Researcher: The target is the protein component of ribonuclease P from Planctomycetia, or possibly one domain of it. The site is a largely helical surface with neighbouring loops, and the binder is a nanobody.

The target sequence is: MVDPTSHRFGREKRIRKRAEFDRVYQSNVYVADEVLVVRGCRGETTRLGLSVSRKVGNAVERNRWKRRIREVFRLAYDRLPQGLDLVVRPRKGATCDFDLIASSLPLLAQRIARHLERTDG

The starting nanobody is: QVQLQESGGGLVQPGGSLRLSCAASGSTSGIPSMGWYRQAPGKQRELVAAIYIFGLTNYADSVKGRFTISRDNAKNTVYLQMNSLKPEDTAVYYCTAKLWTAPTKYWGQGTQVTVSS

This is the structural model for those sequences.
């Protein structure tokens, strides 16, 4: 059995289909800090969708953001609340910094979970 | 403005243990990331361990299972418990901190750790 902490999480932890993104946006539940904006809704497991637009920068910059957010998601997975579909985008003007993303993503995921608990949704 | 002060370095025999401490002072309203880097003579500075919000940690492969990073948020202090020390761990160890207002990373002056018979 492969240790999940020893290599990348597979495609099953990614939100890929438009309908799935649309469902997250329809929840109208989001939180933000200096680094990220995170939208969320309930799901069966916790999954990551990325929304890194051309407004963030060129292709190199967008790919750097995607890579670092994915790496933080993998690192933090066992500490994230379970049962969430999360759509993550960089905050306007934020610096793509691994250490700041590593504190931002788990914090914002916790806030999403608390919002959803209050709505019993 | 953040100042970092390391302590706890020294000389230890192989297999021994040391505990490093690093206190942050100054404008320390919430520090999202603190950590330890090390640099051996003739080598590049490398990450040893980092600790983030909610106790999330990241370790270099070479120290996993032997070193433990922890923090006391009330004291703005980070600790590195180093067990089962090897001669290869000999280096100057630097405390680091990063504030939400990137890109500033703060560095301590460093503390020497020597693992030798």
């Amino acid at each position: 059995m492969v240790d999940p902490t020893s290599h990348r999480f597979g495609r099953e932890k990614r939100i890929r289909k438009r309908a799935e993104f649309d469902r997250v946006y329809q929840s109208n539940v989001y939180v933000a800090d200096e680094v990220l904006v995170v939208r969320g809704c309930r799901g069966e497991t916790t999954r990551l969708g990325l929304s890194v637009s051309r407004k963030v920068g060129n292709a190199v910059e967008r790919n750097r953001w995607k890579r670092r957010i994915r790496e933080v998601f993998r690192l933090a997975y066992d500490r994230l609340p379970q049962g969430l579909d999360l759509v993550v985008r960089p905050r306007k003007g934020a610096t793509c910094d691994f250490d700041l993303i590593a504190s931002s993503l788990p914090l914002l995921a916790q806030r999403i979970a608390r919002h959803l608990e209050r709505t019993d949704g | 403005q953040v100042q970092l002060q390391e302590s706890g370095g020294g000389l230890v025999q192989p297999g021994g243990s040391l505990r490093l401490s690093c206190a942050a002072s100054g404008s320390t309203s919430g520090i999202p990331s603190m950590g330890w880097y090390r640099q051996a003579p003739g080598k590049q500075r490398e990450l040893v361990a980092a600790i983030y919000i909610f106790g999330l940690t990241n370790y270099a492969d070479s120290v996993k299972g032997r070193f433990t990073i922890s923090r006391d948020n009330a004291k703005n202090t980070v600790y590195l418990q180093m067990n089962s020390l090897k001669p290869e761990d000999t280096a100057v160890y630097y405390c680091t901190a990063k504030l939400w207002t990137a890109p500033t990373k703060y560095w301590g002056q460093g503390t020497q750790v020597t693992v030798s018979s």

Numbering runs sequentially along each chain, without an antibody scheme. How does the nanobody sit?

Modeller: All structures and binding effects here are computed predictions, not laboratory measurements. The nanobody's CDR2 loop lies against the target's helices, around Leu75, Arg79 and Ser103. CDR1 also meets Ser103, while CDR3 reaches Val35, Asp97 and Asp99.

Researcher: After Phe54Leu in CDR2 and Thr101Arg in CDR3, does the nanobody bind more or less tightly?

Modeller: Far more tightly, the prediction says, so this variant becomes the working design. Leu54 keeps phenylalanine's contacts with the target's Pro106, Leu107 and Gln110, and its backbone hydrogen bond to Arg79. Thr101 has no steady partner, whereas Arg101 forms a salt bridge with the target's Glu34. The binder's Lys105 also takes over from Lys98 in pairing with Asp99. The added charge pair plausibly helps, but neither swap is tested alone.

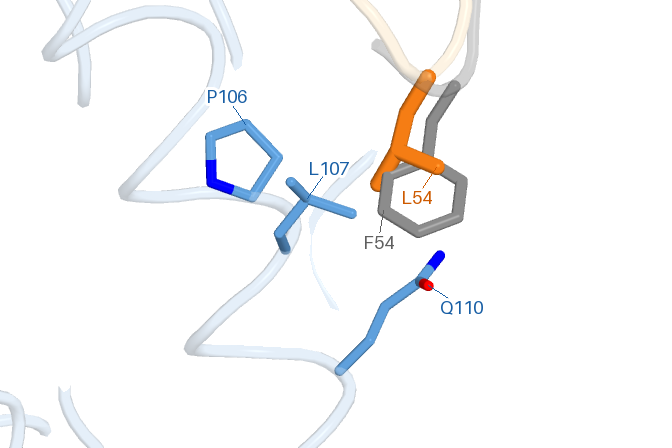
Phe54Leu beside the target's Pro106, Leu107 and Gln110, with the old side chain gray, the new one orange and target residues blue. Each close-up shows one of several predicted models, with close polar atoms joined by dashes; the text goes by what most predictions agree on, which may be fewer bonds.

Researcher: What do Ile53Arg in CDR2 and Arg101Lys do to affinity?

Modeller: Nothing meaningful; predicted affinity holds steady, and the working design stays. Like isoleucine, Arg53 touches the target's Ser103 and Leu107 and bonds to Ser103 through its backbone. The shorter Lys101 loses Glu34, so either that bridge is dispensable or other changes offset its loss.

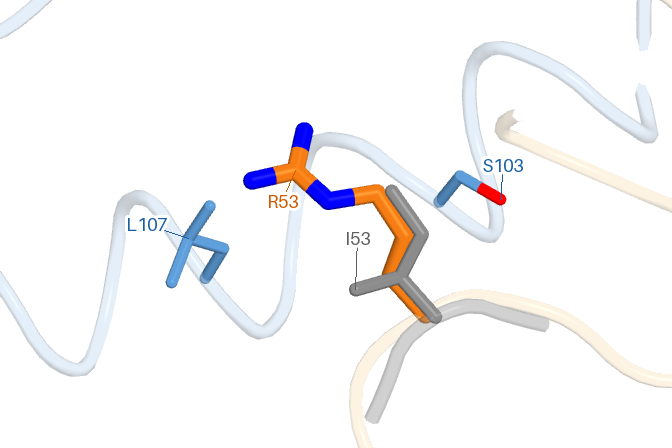
Ile53Arg with the target's Ser103 and Leu107.

Researcher: Is complex formation favoured or disfavoured by Ser33Lys in CDR1?

Modeller: Neither, as modelled, so it is not kept. Serine already touches the target's Asp99, and lysine adds a salt bridge. However, the binder's Leu56 slips off Ala76 and Arg79, and Tyr52 off Ser103, which may cancel any gain.

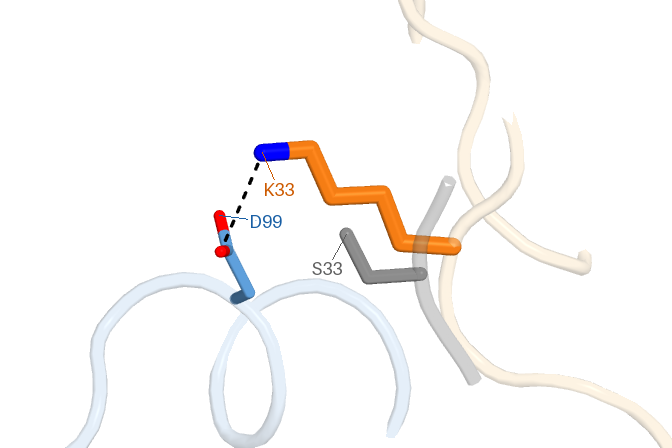
Ser33Lys with the target's Asp99.

Researcher: What's the binding outcome of Tyr52Gln with Leu56Val, both in CDR2?

Modeller: A predicted reduction. Gln52 keeps tyrosine's hydrogen bond to the target's Asp99 and adds one to Ser103. But where leucine spans the target's Leu75, Ala76 and Arg79, the shorter valine reaches only Ala76. Extra hydrogen bonding apparently cannot make up for lost nonpolar surface.

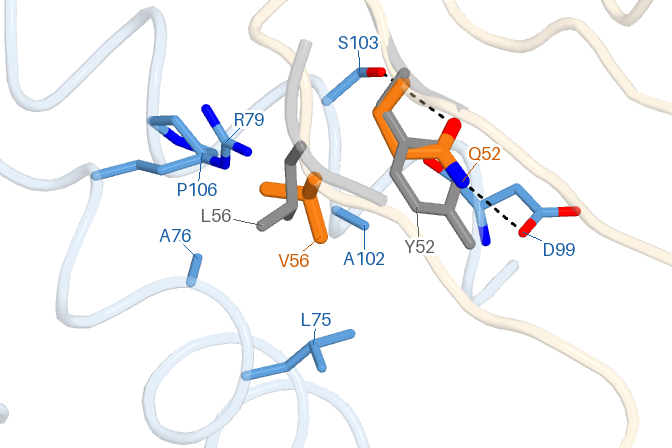
Tyr52Gln and Leu56Val among the target's Leu75, Ala76, Arg79, Asp99 and Ser103.

Researcher: With Leu54Val and Leu56Phe, is binding tighter or looser?

Modeller: Much looser, by prediction. Val54 loses the target's Gln110 and the backbone bond to Arg79. Phe56 keeps leucine's partners and adds Ala102 and Pro106, yet the binder's Asn58 leaves Leu75. The ring may displace the loop, though valine could equally be responsible.

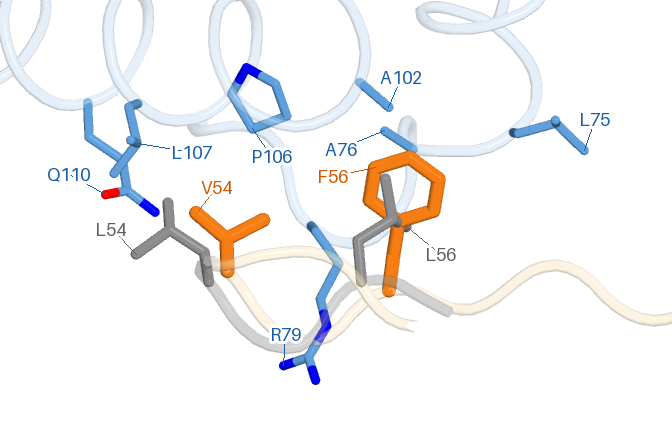
Leu56Phe and Leu54Val near the target's Leu75, Arg79, Pro106 and Gln110.

Researcher: How does affinity respond to Tyr52Ile with Ile53Phe?

Modeller: Predicted affinity falls sharply. The original pair covers the target's Asp99, Ala102, Ser103 and Leu107, but this variant has no reliable placement, so its contacts cannot be read. Isoleucine lacks both tyrosine's ring and its hydroxyl, which may matter.

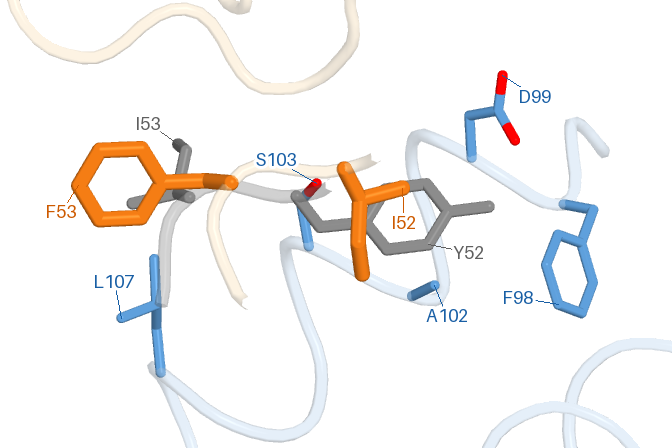
Tyr52Ile and Ile53Phe with the target's Asp99, Ala102, Ser103 and Leu107.

Researcher: Does Tyr52Asn alone favour or disfavour the complex?

Modeller: It strongly disfavours it in the model. Asparagine still hydrogen bonds to the target's Asp99 but no longer reaches Ala102 or Ser103. The binder's Pro32 and Ile53 also lose their backbone bonds to Ser103. I infer that tyrosine's large ring helps seat both CDR1 and CDR2.

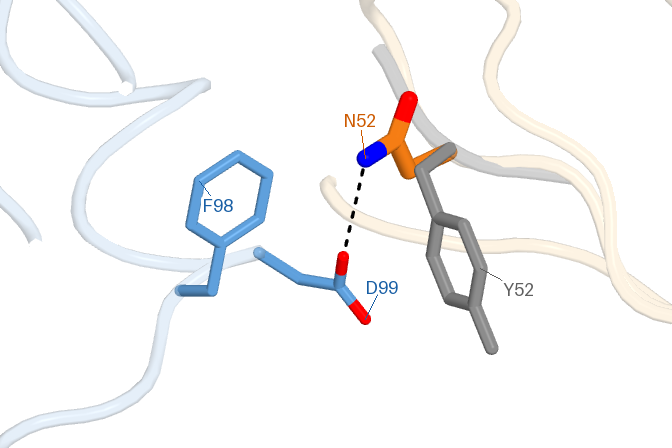
Tyr52Asn near the target's Phe98 and Asp99, with the old binder laid onto the new pose.

Researcher: What comes of Ser33Arg with Leu56Gln?

Modeller: A large reduction in predicted binding. Arg33 adds a salt bridge to the target's Asp99, but Gln56 gives up Leu75 and Ala76, retaining only Arg79. The binder's Leu54 also loses its backbone bond. Since a positive charge at 33 is tolerated as lysine, I suspect the polar glutamine on that nonpolar patch.

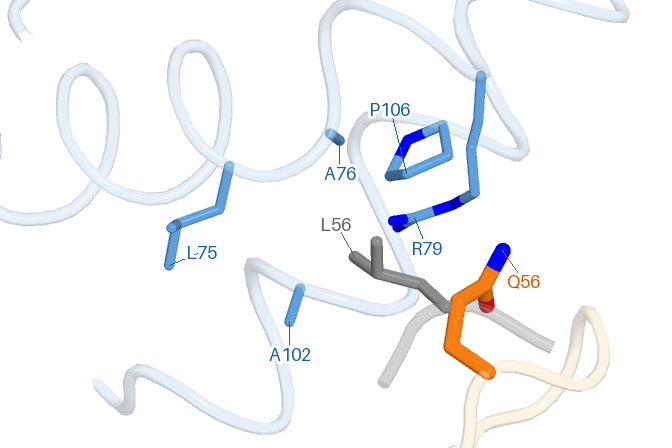
Leu56Gln with the target's Leu75, Ala76 and Arg79.

Researcher: And after Leu56Gln with Lys98Asn in CDR3, is the hold stronger or weaker?

Modeller: Far weaker, the model suggests. Gln56 finds a hydrogen bond to the backbone of the target's Ala102 but again abandons Leu75 and Ala76. Asn98 reduces lysine's salt bridge with Asp97 to a neutral hydrogen bond, and the binder's Arg101 loses Glu34. Both swaps could contribute.

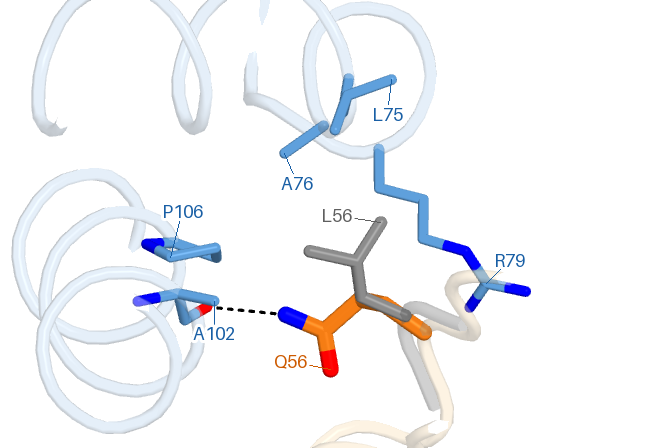
Leu56Gln with the target's Leu75, Ala76, Arg79 and Ala102.

Researcher: What do Pro32Ala in CDR1 and Gly55Asp in CDR2 do to affinity?

Modeller: They raise predicted affinity, and both join the working design. Ala32 keeps the backbone bond to the target's Ser103 but drops proline's contact with Leu100. Glycine's backbone bonds to Arg79, whereas Asp55 only grazes it here. The binder's Tyr52 gains the target's Phe98. Opposite charges near Arg79 or a freer CDR1 might help, but the contacts do not clearly explain the gain.

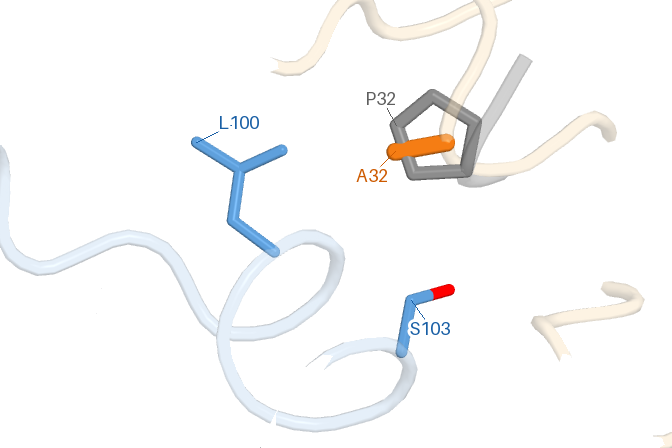
Pro32Ala with the target's Leu100 and Ser103.

Researcher: Is formation of the complex helped or hindered by Ser33Thr with Leu56Val?

Modeller: Hindered, according to the prediction. Thr33 rests against the target's Asp99, which serine now only brushes. Val56 keeps leucine's partners this time and adds Pro106, while the binder's Tyr52 loses Phe98. These small shifts offer no clear cause, though both variants carrying Val56 fare worse.

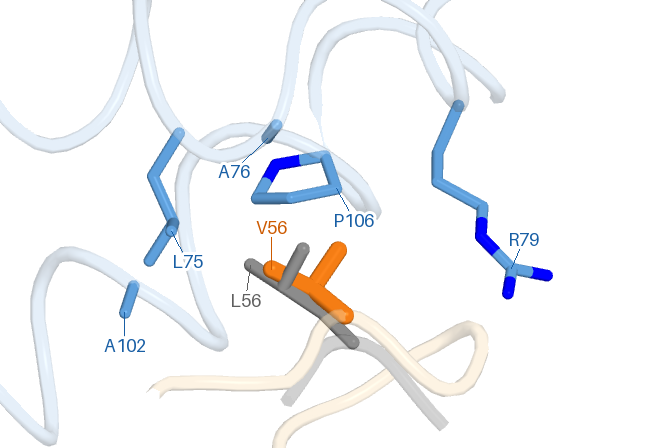
Leu56Val with the target's Leu75, Ala76, Arg79 and Pro106.

Researcher: What's the binding outcome of Tyr52Val?

Modeller: A steep predicted reduction. Tyrosine lies against the target's Phe98, Asp99, Ala102 and Ser103, while the valine variant yields no trustworthy pose. A small branched side chain probably cannot fill that space, and it offers Asp99 no hydrogen bond.

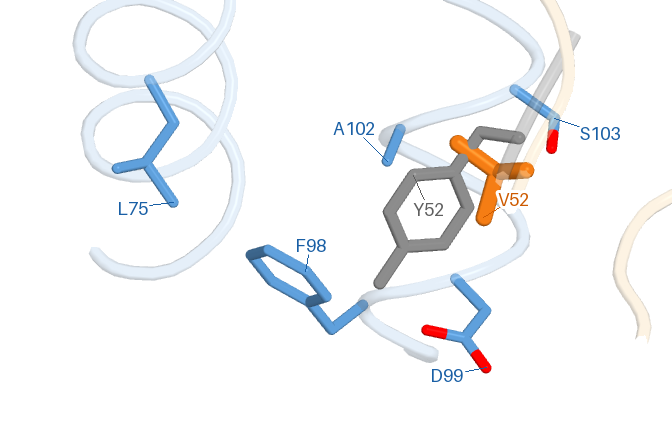
Tyr52Val with the target's Phe98, Asp99, Ala102 and Ser103.

Researcher: With Ala32 and Asp55 in place, does Tyr52Asn tighten or loosen binding?

Modeller: It is predicted to loosen it greatly. Tyrosine's broad contact is removed, and this time the model cannot place the nanobody with confidence. Hydrogen bonding ability alone again seems insufficient.

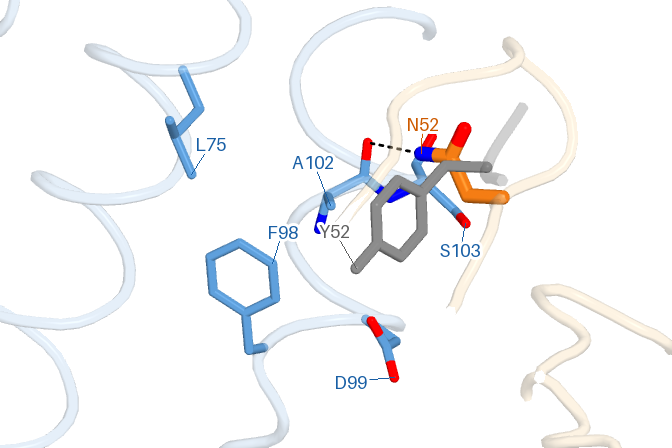
Tyr52Asn with the target's Leu75, Phe98, Asp99, Ala102 and Ser103.

Researcher: What happens to affinity with Tyr52Gln and Leu54Glu?

Modeller: Computed affinity drops heavily, and no dependable pose emerges. Besides removing the ring at 52, this variant puts a charge where leucine meets the target's Pro106 and Gln110. Burying a carboxylate against proline would be costly, but the two effects cannot be separated.

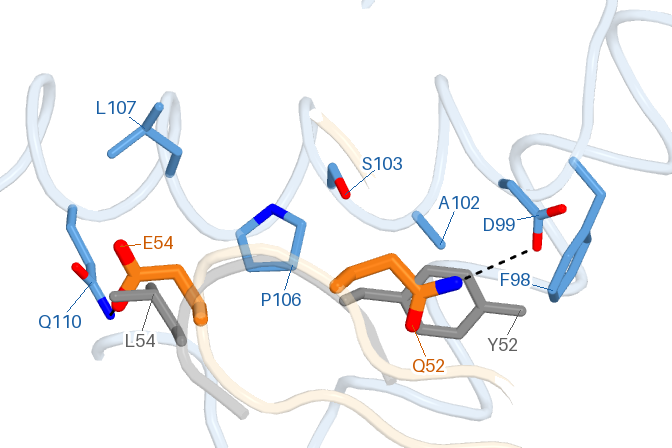
Tyr52Gln and Leu54Glu with the target's Phe98, Asp99, Pro106 and Gln110.

Researcher: Is the complex favoured or disfavoured by Leu56His with Lys98Thr?

Modeller: Disfavoured, as modelled. His56 keeps the target's Arg79, touches Pro106 and bonds to Ala102's backbone, but leaves Leu75 and Ala76. Thr98 stays near Asp99 and Leu100 without lysine's bridge to Asp97. Lost nonpolar contact and lost charge pairing are both plausible causes.

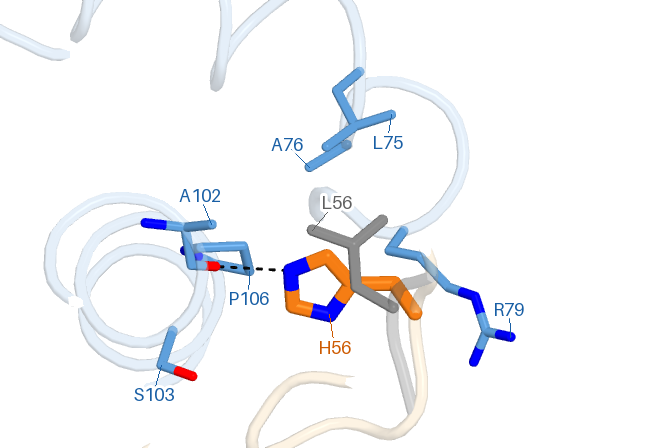
Leu56His with the target's Leu75, Ala76, Arg79, Ala102 and Pro106.

Researcher: What results from Asn58Arg in CDR2 with Lys98Ala?

Modeller: A reduction in expected binding. Position 58 trades the target's Leu75 for Phe98. The binder's Ala98 loses the bridge to Asp97 and scarcely reaches Asp99 or Leu100. Its Lys105 picks up Asp97, apparently without making good the losses.

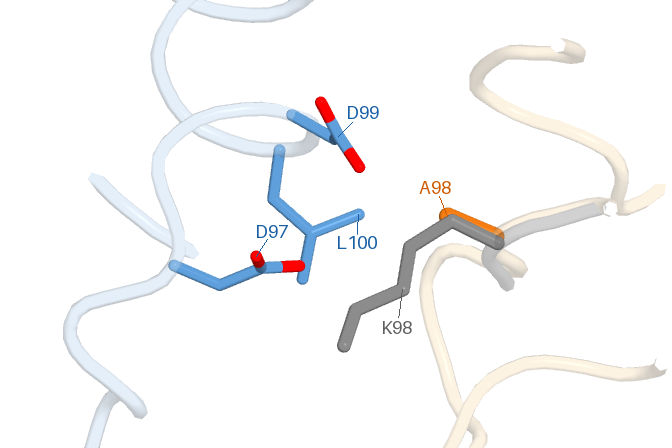
Lys98Ala with the target's Asp97, Asp99 and Leu100.

Researcher: After Ile53Ala, does the nanobody bind more or less tightly?

Modeller: More tightly, by prediction, and Ala53 enters the working design. It keeps the backbone bond to the target's Ser103 and still touches Ser103 and Leu107, so the contacts do not explain the gain. Since arginine is also tolerated, the backbone may do the main work here, with a small side chain letting the loop settle more easily.

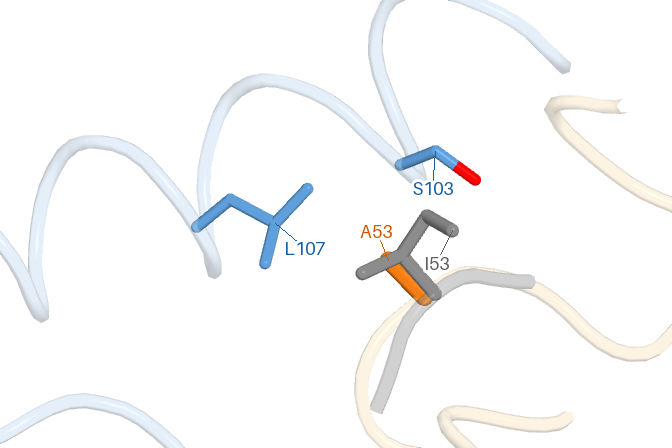
Ile53Ala with the target's Ser103 and Leu107.

Researcher: What do Ala32Tyr and Asp55Tyr do to affinity?

Modeller: They lower it greatly in the prediction, leaving no credible pose. In the working design, the backbones at 32 and 55 bond to the target's Ser103 and Arg79 respectively. Bulky rings may crowd such close approaches, though either swap could be responsible.

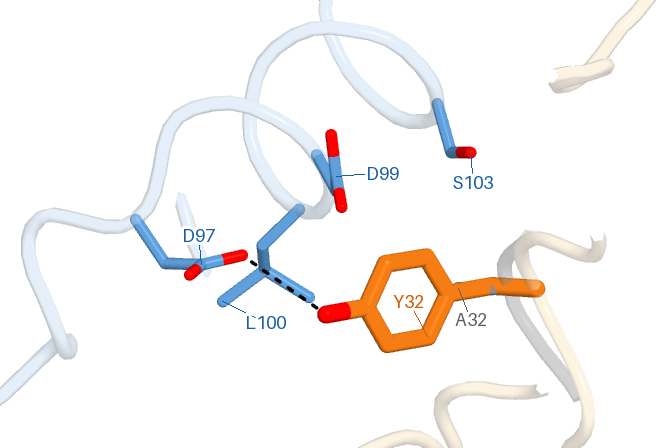
Ala32Tyr with the target's Asp97, Asp99, Leu100 and Ser103.

Researcher: Which design comes out best overall?

Modeller: The one carrying Pro32Ala, Ile53Ala, Phe54Leu, Gly55Asp and Thr101Arg. Its interface is confidently modelled, and it is predicted to bind far better than the start.

Its sequence is: QVQLQESGGGLVQPGGSLRLSCAASGSTSGIASMGWYRQAPGKQRELVAAIYALDLTNYADSVKGRFTISRDNAKNTVYLQMNSLKPEDTAVYYCTAKLWRAPTKYWGQGTQVTVSS

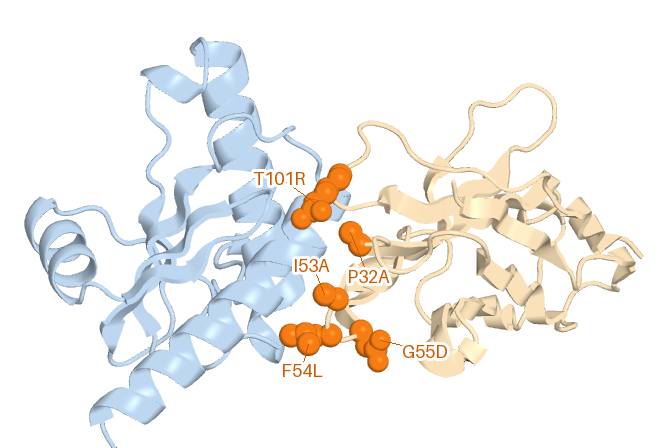
The whole final complex, with the target pale blue, the binder pale orange and side chains that differ from the start as orange spheres.

Researcher: So what does this target want from a binder?

Modeller: The predictions favour a close-fitting CDR2. The clearest case is the binder's Tyr52, whose ring covers the target's Phe98, Ala102 and Ser103 while it hydrogen bonds to Asp99. They also favour leucine at 56, against Leu75, Ala76 and Arg79, and at 54, against Pro106, Leu107 and Gln110, although those positions only change alongside other swaps.

Alanine suits the binder's 53 and, paired with Asp55, its 32, preserving backbone bonds to the target's Ser103. In CDR3, the favoured design sets Lys98, Arg101 and Lys105 against the target's Asp97, Glu34 and Asp99. Its Trp100 lies on Val35 and the helix around Ser103, but is never varied.

The predictions argue against shrinking Tyr52, and more tentatively against polar, shorter or aromatic replacements for Leu56, removing the charge at 98, and bulky rings at 32 and 55 together. An extra salt bridge or hydrogen bond brings no predicted gain in variants where the CDR2 packing slips.